Editing a minibinder against a Bacillaceae group-specific protein

The site on this group-specific protein from Bacillaceae poses a problem of mixed chemistry. Its helices and loops display aromatic and aliphatic side chains among acids and bases, so a partner has to cover nonpolar surface while accommodating the charges beside it. All structures and binding effects here are predicted by a model, not measured in experiments.

The target sequence: MAEVYNFKDYQKKKKGRSFQDERTTVAIYKSVVHYVHMYIEPQYEEPFEHLTTNICVPELYKYNKGKFLETFASLLAYWNIEPHPESDIPRGEEFNYFPTIGHLCFYIEKRVKGL

The starting binder, a helical protein of 94 residues: MTEEEILEKAEKKFDKIVAAYEKYAEKIKDEKVKKIVLKEKEDYIERFLNFQSLMKEGVINVKKNEKTILDGGDKALEKVVEKYEKELEKEKNQ

This is the structural model for those sequences.
Amino acid sequence: MAEVYNFKDYQKKKKGRSFQDERTTVAIYKSVVHYVHMYIEPQYEEPFEHLTTNICVPELYKYNKGKFLETFASLLAYWNIEPHPESDIPRGEEFNYFPTIGHLCFYIEKRVKGL
Amino acid sequence: MTEEEILEKAEKKFDKIVAAYEKYAEKIKDEKVKKIVLKEKEDYIERFLNFQSLMKEGVINVKKNEKTILDGGDKALEKVVEKYEKELEKEKNQ
């Protein structure tokens, strides 16, 4: 019989996250907002007040894949992440793989942690 | 709306999204697609937990972003439903 879990159940299962993991999550988010803000138009006076994890990436870039790819390359360089030949991100599908800032943060986090 | 009320609404939307993933994982017969659905569910759970961490650390202004946060949950649910209803329709047409 499959068990149905709610958010509190999942939160309980993940309660063992270390202080270092939380600091890494924050650092990744800040780097993503920094580089996203660098390449979008119009730029915000206070980017951290506007660029939350739920923000739609394609709309933010006005569907300019070139500017998104520059952002992505900058993030990979900043975190010393090598582009893999076996990347799960097919050319032309970038906005499908990164529909929100949260998806981008999650990708960087997995690559930093070797997951 | 207070920060706490916004978070409660976001958590309820989380519950609906996870339930949708579980519904489609159960209904879809193709085992390769089932595995994809369950992987996406686990990834979504992790992203939401990261969002909660960012709020606890004070880096996301919840009140200023109420609409974006709540609309984001609705859009996430719509995407899950749209994607996997298409998969079910493909199975019925085979």
């Amino acid at each position: 019989m499959a068990e149905v879990y709610n958010f509190k159940d999942y939160q309980k299962k993940k309660k063992g996250r270390s202080f270092q993991d939380e600091r890494t999550t924050v650092a990744i988010y800040k780097s993503v907002v920094h580089y996203v803000h660098m390449y979008i138009e119009p730029q915000y006076e206070e980017p951290f007040e506007h660029l939350t994890t739920n923000i739609c990436v394609p709309e933010l870039y006005k569907y300019n894949k070139g500017k998104f790819l520059e952002t992505f390359a900058s993030l990979l360089a900043y975190w010393n992440i090598e582009p893999h030949p076996e990347s799960d991100i097919p050319r032309g599908e970038e906005f499908n793989y990164f529909p929100t800032i949260g998806h981008l943060c999650f990708y960087i986090e997995k690559r930093v942690k070797g997951l | 709306m207070t920060e706490e009320e916004i978070l409660e609404k976001a958590e309820k939307k989380f519950d609906k999204i996870v339930a949708a993933y579980e519904k489609y994982a159960e209904k879809i017969k193709d085992e390769k697609v089932k595995k994809i659905v369950l992987k996406e569910k686990e990834d979504y759970i992790e992203r939401f937990l990261n969002f909660q961490s960012l709020m606890k650390e004070g880096v996301i202004n919840v009140k200023k972003n109420e609409k974006t946060i709540l609309d984001g949950g609705d859009k996430a649910l719509e995407k899950v439903v749209e994607k996997y209803e298409k998969e079910l329709e493909k199975e019925k047409n085979q």

Each step edits the working design, the best so far, and is compared with it.

1. L49→A shortens a leucine in the binder's second helix that rests against target F7 and K14. The variant is far less likely to bind, by the model, and has no reliable placement on the target. Alanine probably cannot fill the space between the aromatic ring and the lysine's hydrocarbon stem. L49 stays.

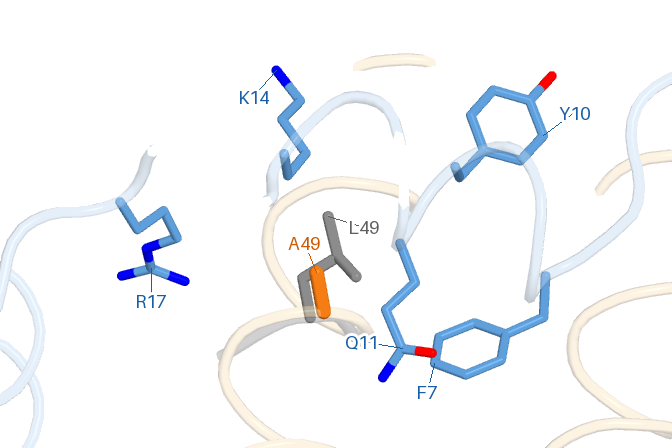
L49→A overlaid on the earlier pose near target F7, Y10 and K14, with the old side chain gray, the new one orange and target residues blue. Each close-up shows one of several predicted models, with close polar atoms joined by dashes; the discussion ignores those that don't recur across predictions.

2. Q52→L replaces a second-helix glutamine that also touches target F7. The prediction hardly moves. Leucine lies against the same ring, so a more hydrophobic side chain seems to add little here, and Q52 is retained.

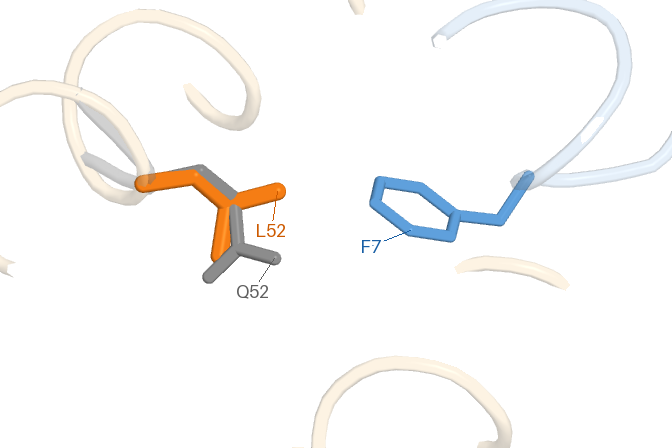
Q52→L beside target F7.

3. E11→K reverses a charge in the first helix, where the glutamate contacts target F7 and forms a salt bridge with target K8. The edit is predicted to impair binding severely, leaving no convincing arrangement of the complex. In this design, lysine presumably turns the attraction to K8 into repulsion. The edit is dropped.

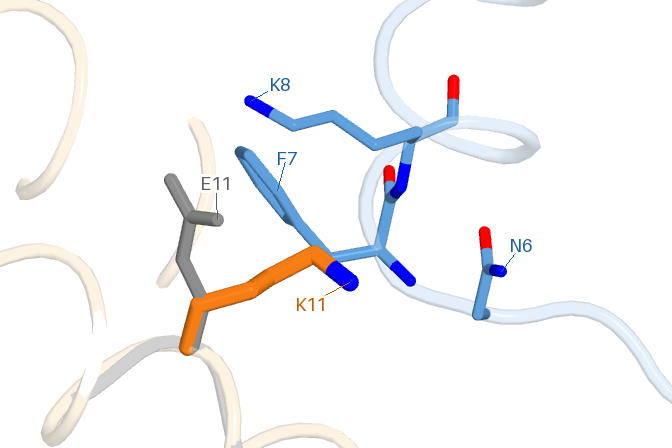
E11→K superimposed on the earlier pose, with target N6, F7 and K8.

4. I60→V removes a methyl group from a binder loop residue lying against target Y29 and T52. The modelled interaction gets weaker. Valine keeps T52 but loses Y29, binder N65 loses its hydrogen bond to the backbone of target E49, and binder E46 comes near the like-charged target E109. Isoleucine's extra reach may help seat the loop, and I60 remains.

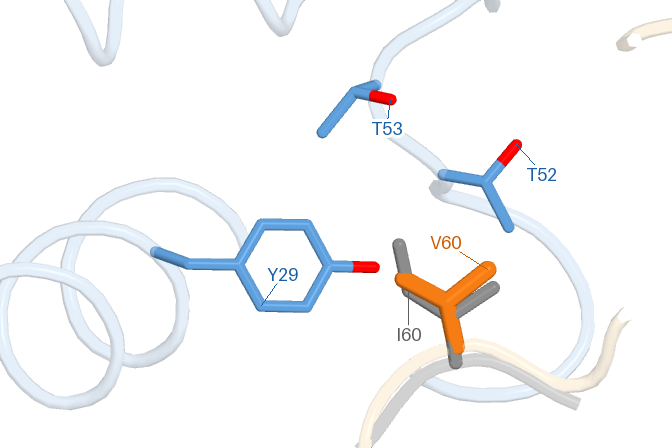
I60→V with target Y29, T52 and T53.

5. I69→V makes the same truncation in the third helix, at a residue that only grazes target N54. The two designs come out level in the prediction. Valine's contact is just as marginal, which suggests this position contributes little to the interface. The working design is unchanged.

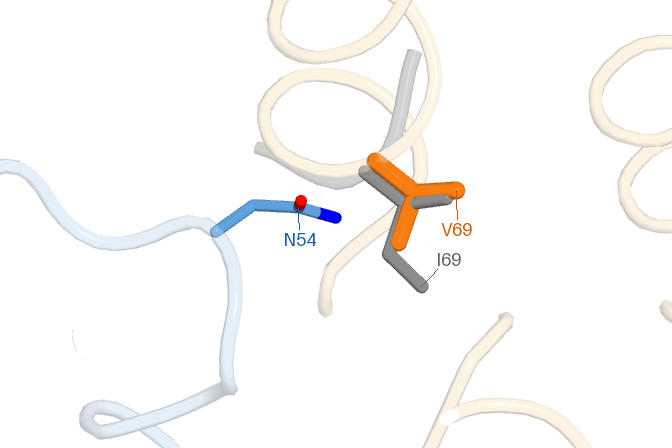
I69→V near target N54.

6. L54→R puts a long, charged side chain in place of a second-helix leucine nestled against target T25, V26 and Y29. This is predicted to destabilize the complex greatly, and the model finds no dependable pose. A largely nonpolar patch probably offers little compensation for stripping water from a guanidinium group. Leucine is kept.

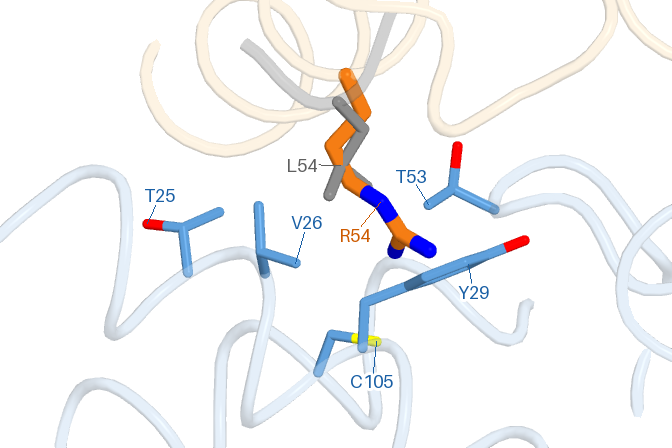
L54→R laid onto the earlier pose among target T25, V26 and Y29.

7. D15→E lengthens a first-helix acid that touches target N6 and hydrogen-bonds to the backbone of target F7. Predicted binding is about the same. Glutamate preserves both contacts, although the salt bridge from binder E11 to target K8 disappears. Either acid apparently serves, and D15 stays.

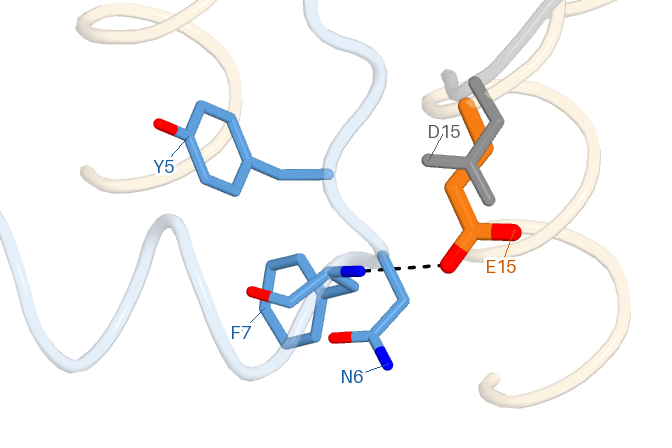
D15→E with target Y5, N6 and F7.

8. S53→V exchanges a second-helix serine, hydrogen-bonded to target E22, for a branched nonpolar residue. The variant comes out ahead in the prediction. Valine packs against target E22 and T25, while binder I60 loses touch with target T52. Extending the nonpolar surface next to binder L54 is plausibly worth more than an exposed hydrogen bond that water can replace. V53 enters the working design.

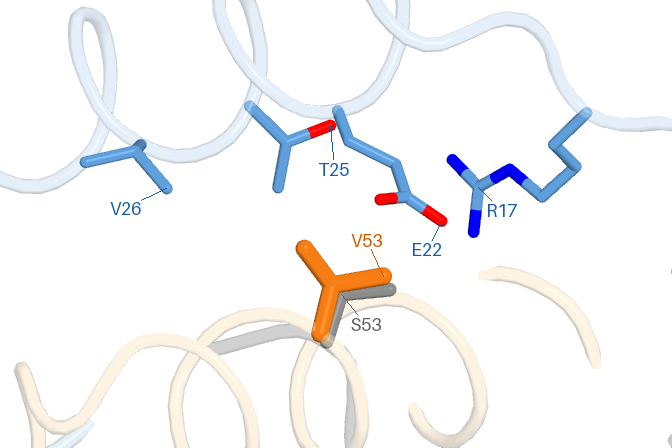
S53→V among target R17, E22, T25 and V26.

9. E11→K is tried again, now with V53 present and the glutamate still contacting target F7 and K8. The edit is predicted to improve binding. Lysine lies against target Y10, and the surrounding contacts rearrange. Binder F14 and D15 let go of target F7, and D15 also leaves target N6, which binder V18 now touches. Binder K41 gains a salt bridge to target D9, though binder E22 also approaches that acid. The target's N-terminal helix seems to sit differently, perhaps sparing the lysine an encounter with K8. The contacts do not show why V53 permits what step 3 did not. K11 is carried forward.

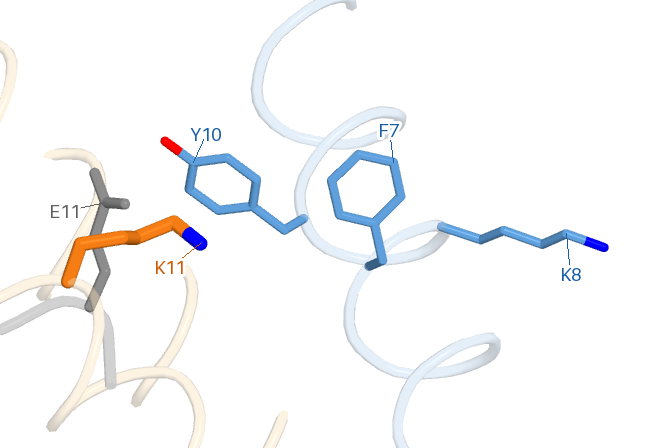
E11→K with target F7, K8 and Y10.

10. F14→E swaps a first-helix aromatic ring, resting on target Y10, for a carboxylate. The modelled interaction gets much weaker, with no well-defined pose. The likely cost is the loss of ring packing, possibly compounded by placing an acid near target D9. F14 is retained.

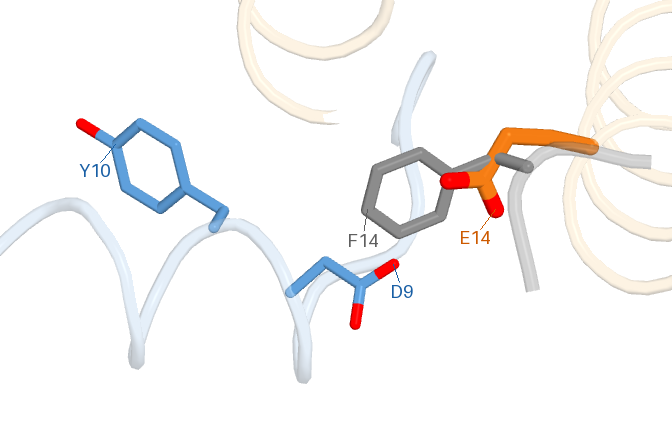
F14→E overlaid on the earlier pose beside target D9 and Y10.

11. R47→Q shortens and neutralizes a second-helix arginine that hydrogen-bonds to target H103 and lies against both H103 and F106. By the model, the variant is less likely to bind. Glutamine still touches both rings but makes no hydrogen bond, suggesting that packing alone does not replace arginine's polar tip. R47 stays.

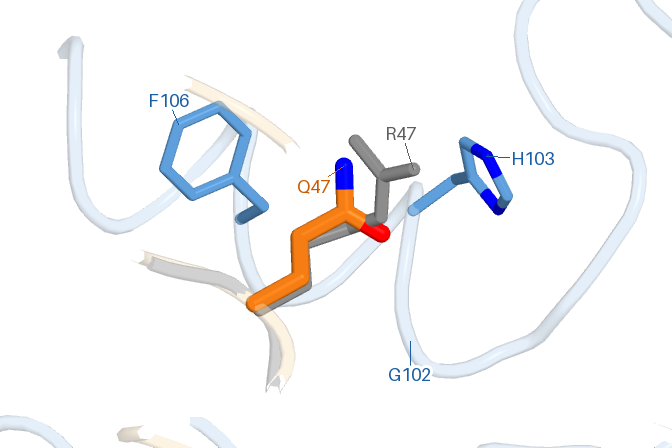
R47→Q with target G102, H103 and F106.

12. R47→H offers the same target pair, H103 and F106, an imidazole in place of the arginine. It comes out far behind in the prediction, and the binder cannot be placed with confidence. A short, rigid ring may supply neither arginine's reach nor the flexible packing that glutamine preserves. The working design keeps R47.

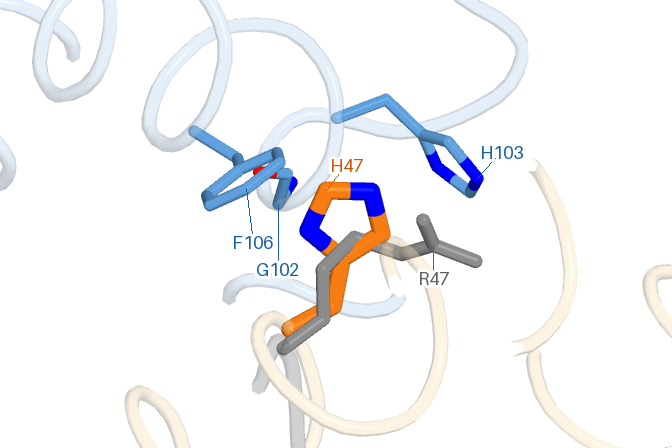
R47→H superimposed on the earlier pose near target H103 and F106.

13. D43→V makes a second-helix residue touching target F106 nonpolar. The substitution is predicted to impair binding sharply. Valine still contacts F106, but a backbone hydrogen bond from binder E46 to target R17 is lost. These contacts hardly explain so large an effect; the acid may suit the neighborhood of target K110, or valine may sit poorly in this helix. D43 remains.

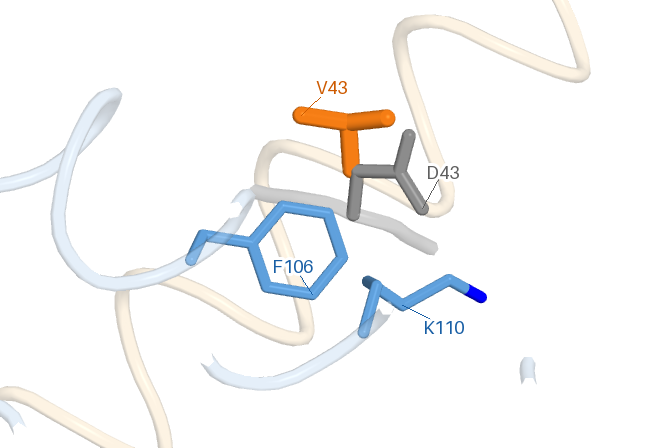
D43→V with target F106 and K110.

14. L54→T puts a smaller, partly polar residue where leucine meets target T25, V26 and Y29. The modelled interaction gets far weaker. Threonine reaches only Y29, and a new contact between binder V59 and target F48 does not make up the difference. The patch is probably left underfilled, and the edit is discarded.

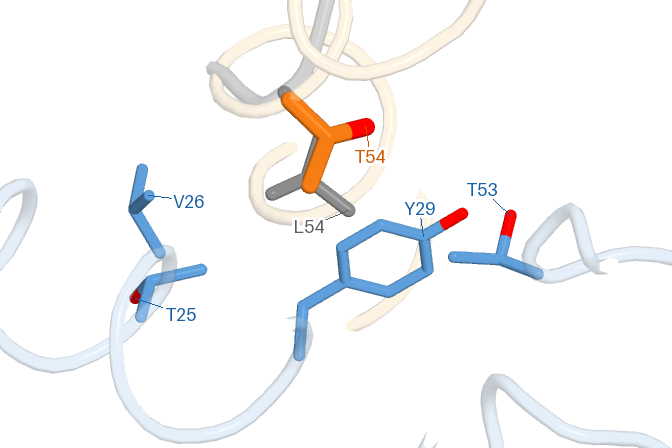
L54→T among target T25, V26, Y29 and T53.

15. L54→W replaces the same leucine with a large aromatic residue facing target T25, V26 and Y29. It is predicted to destabilize the complex strongly. Tryptophan keeps those contacts, adds target T53 and C105, and hydrogen-bonds to the T25 backbone. However, binder N50 loses its hydrogen bond to T25, binder I60 leaves target T52, and binder T68 leaves target N54. The indole seems to gain at its neighbors' expense. Together with arginine and threonine, it points to a site suited to a medium-sized nonpolar side chain, and L54 stays.

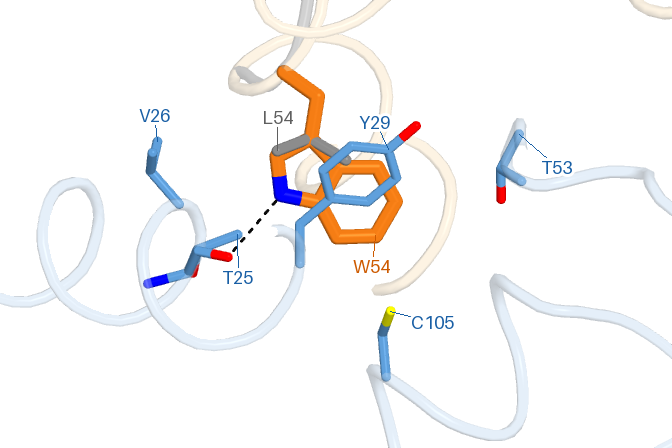
L54→W with target T25, V26, Y29, T53 and C105.

16. M55→I changes a second-helix methionine that has no persistent contact with the target. The variant is more likely to bind, by the model. Isoleucine makes no lasting contact either, but binder E22 now touches target N6 and hydrogen-bonds to its backbone, and binder I45 packs against target Y10. The effect is presumably indirect, perhaps through the way the binder's own helices fit together. I55 joins the working design.

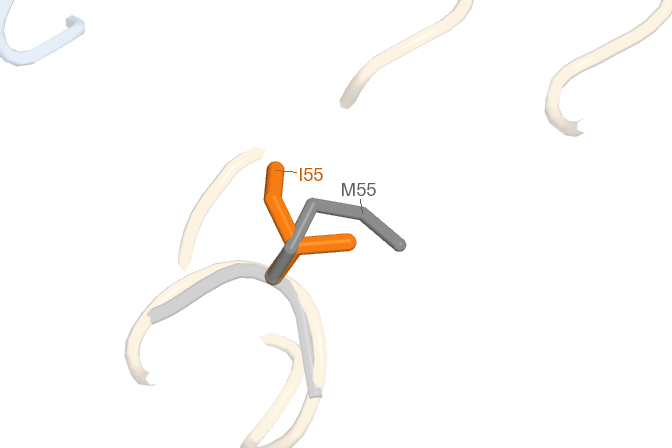
M55→I in the binder, with no target residue close enough to be drawn.

17. I45→K introduces a charge at a second-helix position lying against target Y10 and K13. Here the variant comes out behind in the prediction. Lysine makes no stable target contact, and binder E22 moves away from target N6 and D9, although binder K64 gains packing on target E49. Lost nonpolar contact and repulsion from K13 are plausible causes, and I45 is kept.

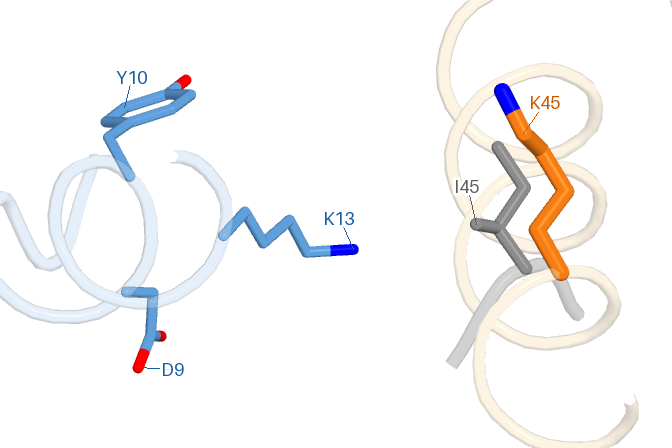
I45→K with target D9, Y10 and K13.

The best design overall carries S53→V, E11→K and M55→I. It comes out far ahead of the start in the prediction, with a confidently modelled interface.

Its sequence: MTEEEILEKAKKKFDKIVAAYEKYAEKIKDEKVKKIVLKEKEDYIERFLNFQVLIKEGVINVKKNEKTILDGGDKALEKVVEKYEKELEKEKNQ

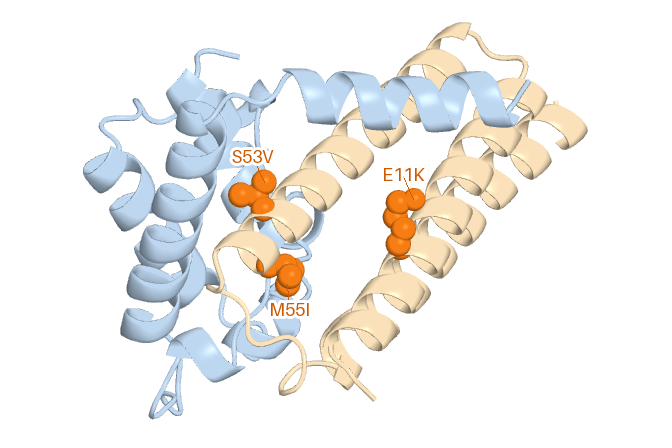
The final complex, with the target pale blue, the binder pale orange and side chains that differ from the start as orange spheres.

Against this target, the predictions favor a binder whose second helix carries most of the interface with well-fitted nonpolar side chains. Binder position 54 needs leucine's size and character against target T25, V26 and Y29, supported by V53 beside it and I60 in the following loop. Around target Y10, the model prefers the aromatic F14 and the aliphatic I45 and L49.

On the polar side, the predictions favor binder R47 at target H103 and F106, with D43 nearby. Binder E46 pairs with target K13 and R17, and binder N50 hydrogen-bonds to target R17, T25 and E109, though neither is tested by an edit. K11 is favored only once V53 is present, while I55 appears to help from outside the interface. Binder positions 15, 52 and 69 tolerate the substitutions tried.

The model argues against charge at binder positions 14, 45 and 54, against shrinking 49, 54 or 60, and against crowding 54 with a large ring. Nor does it reward every added hydrophobic group, as valine at 43 shows.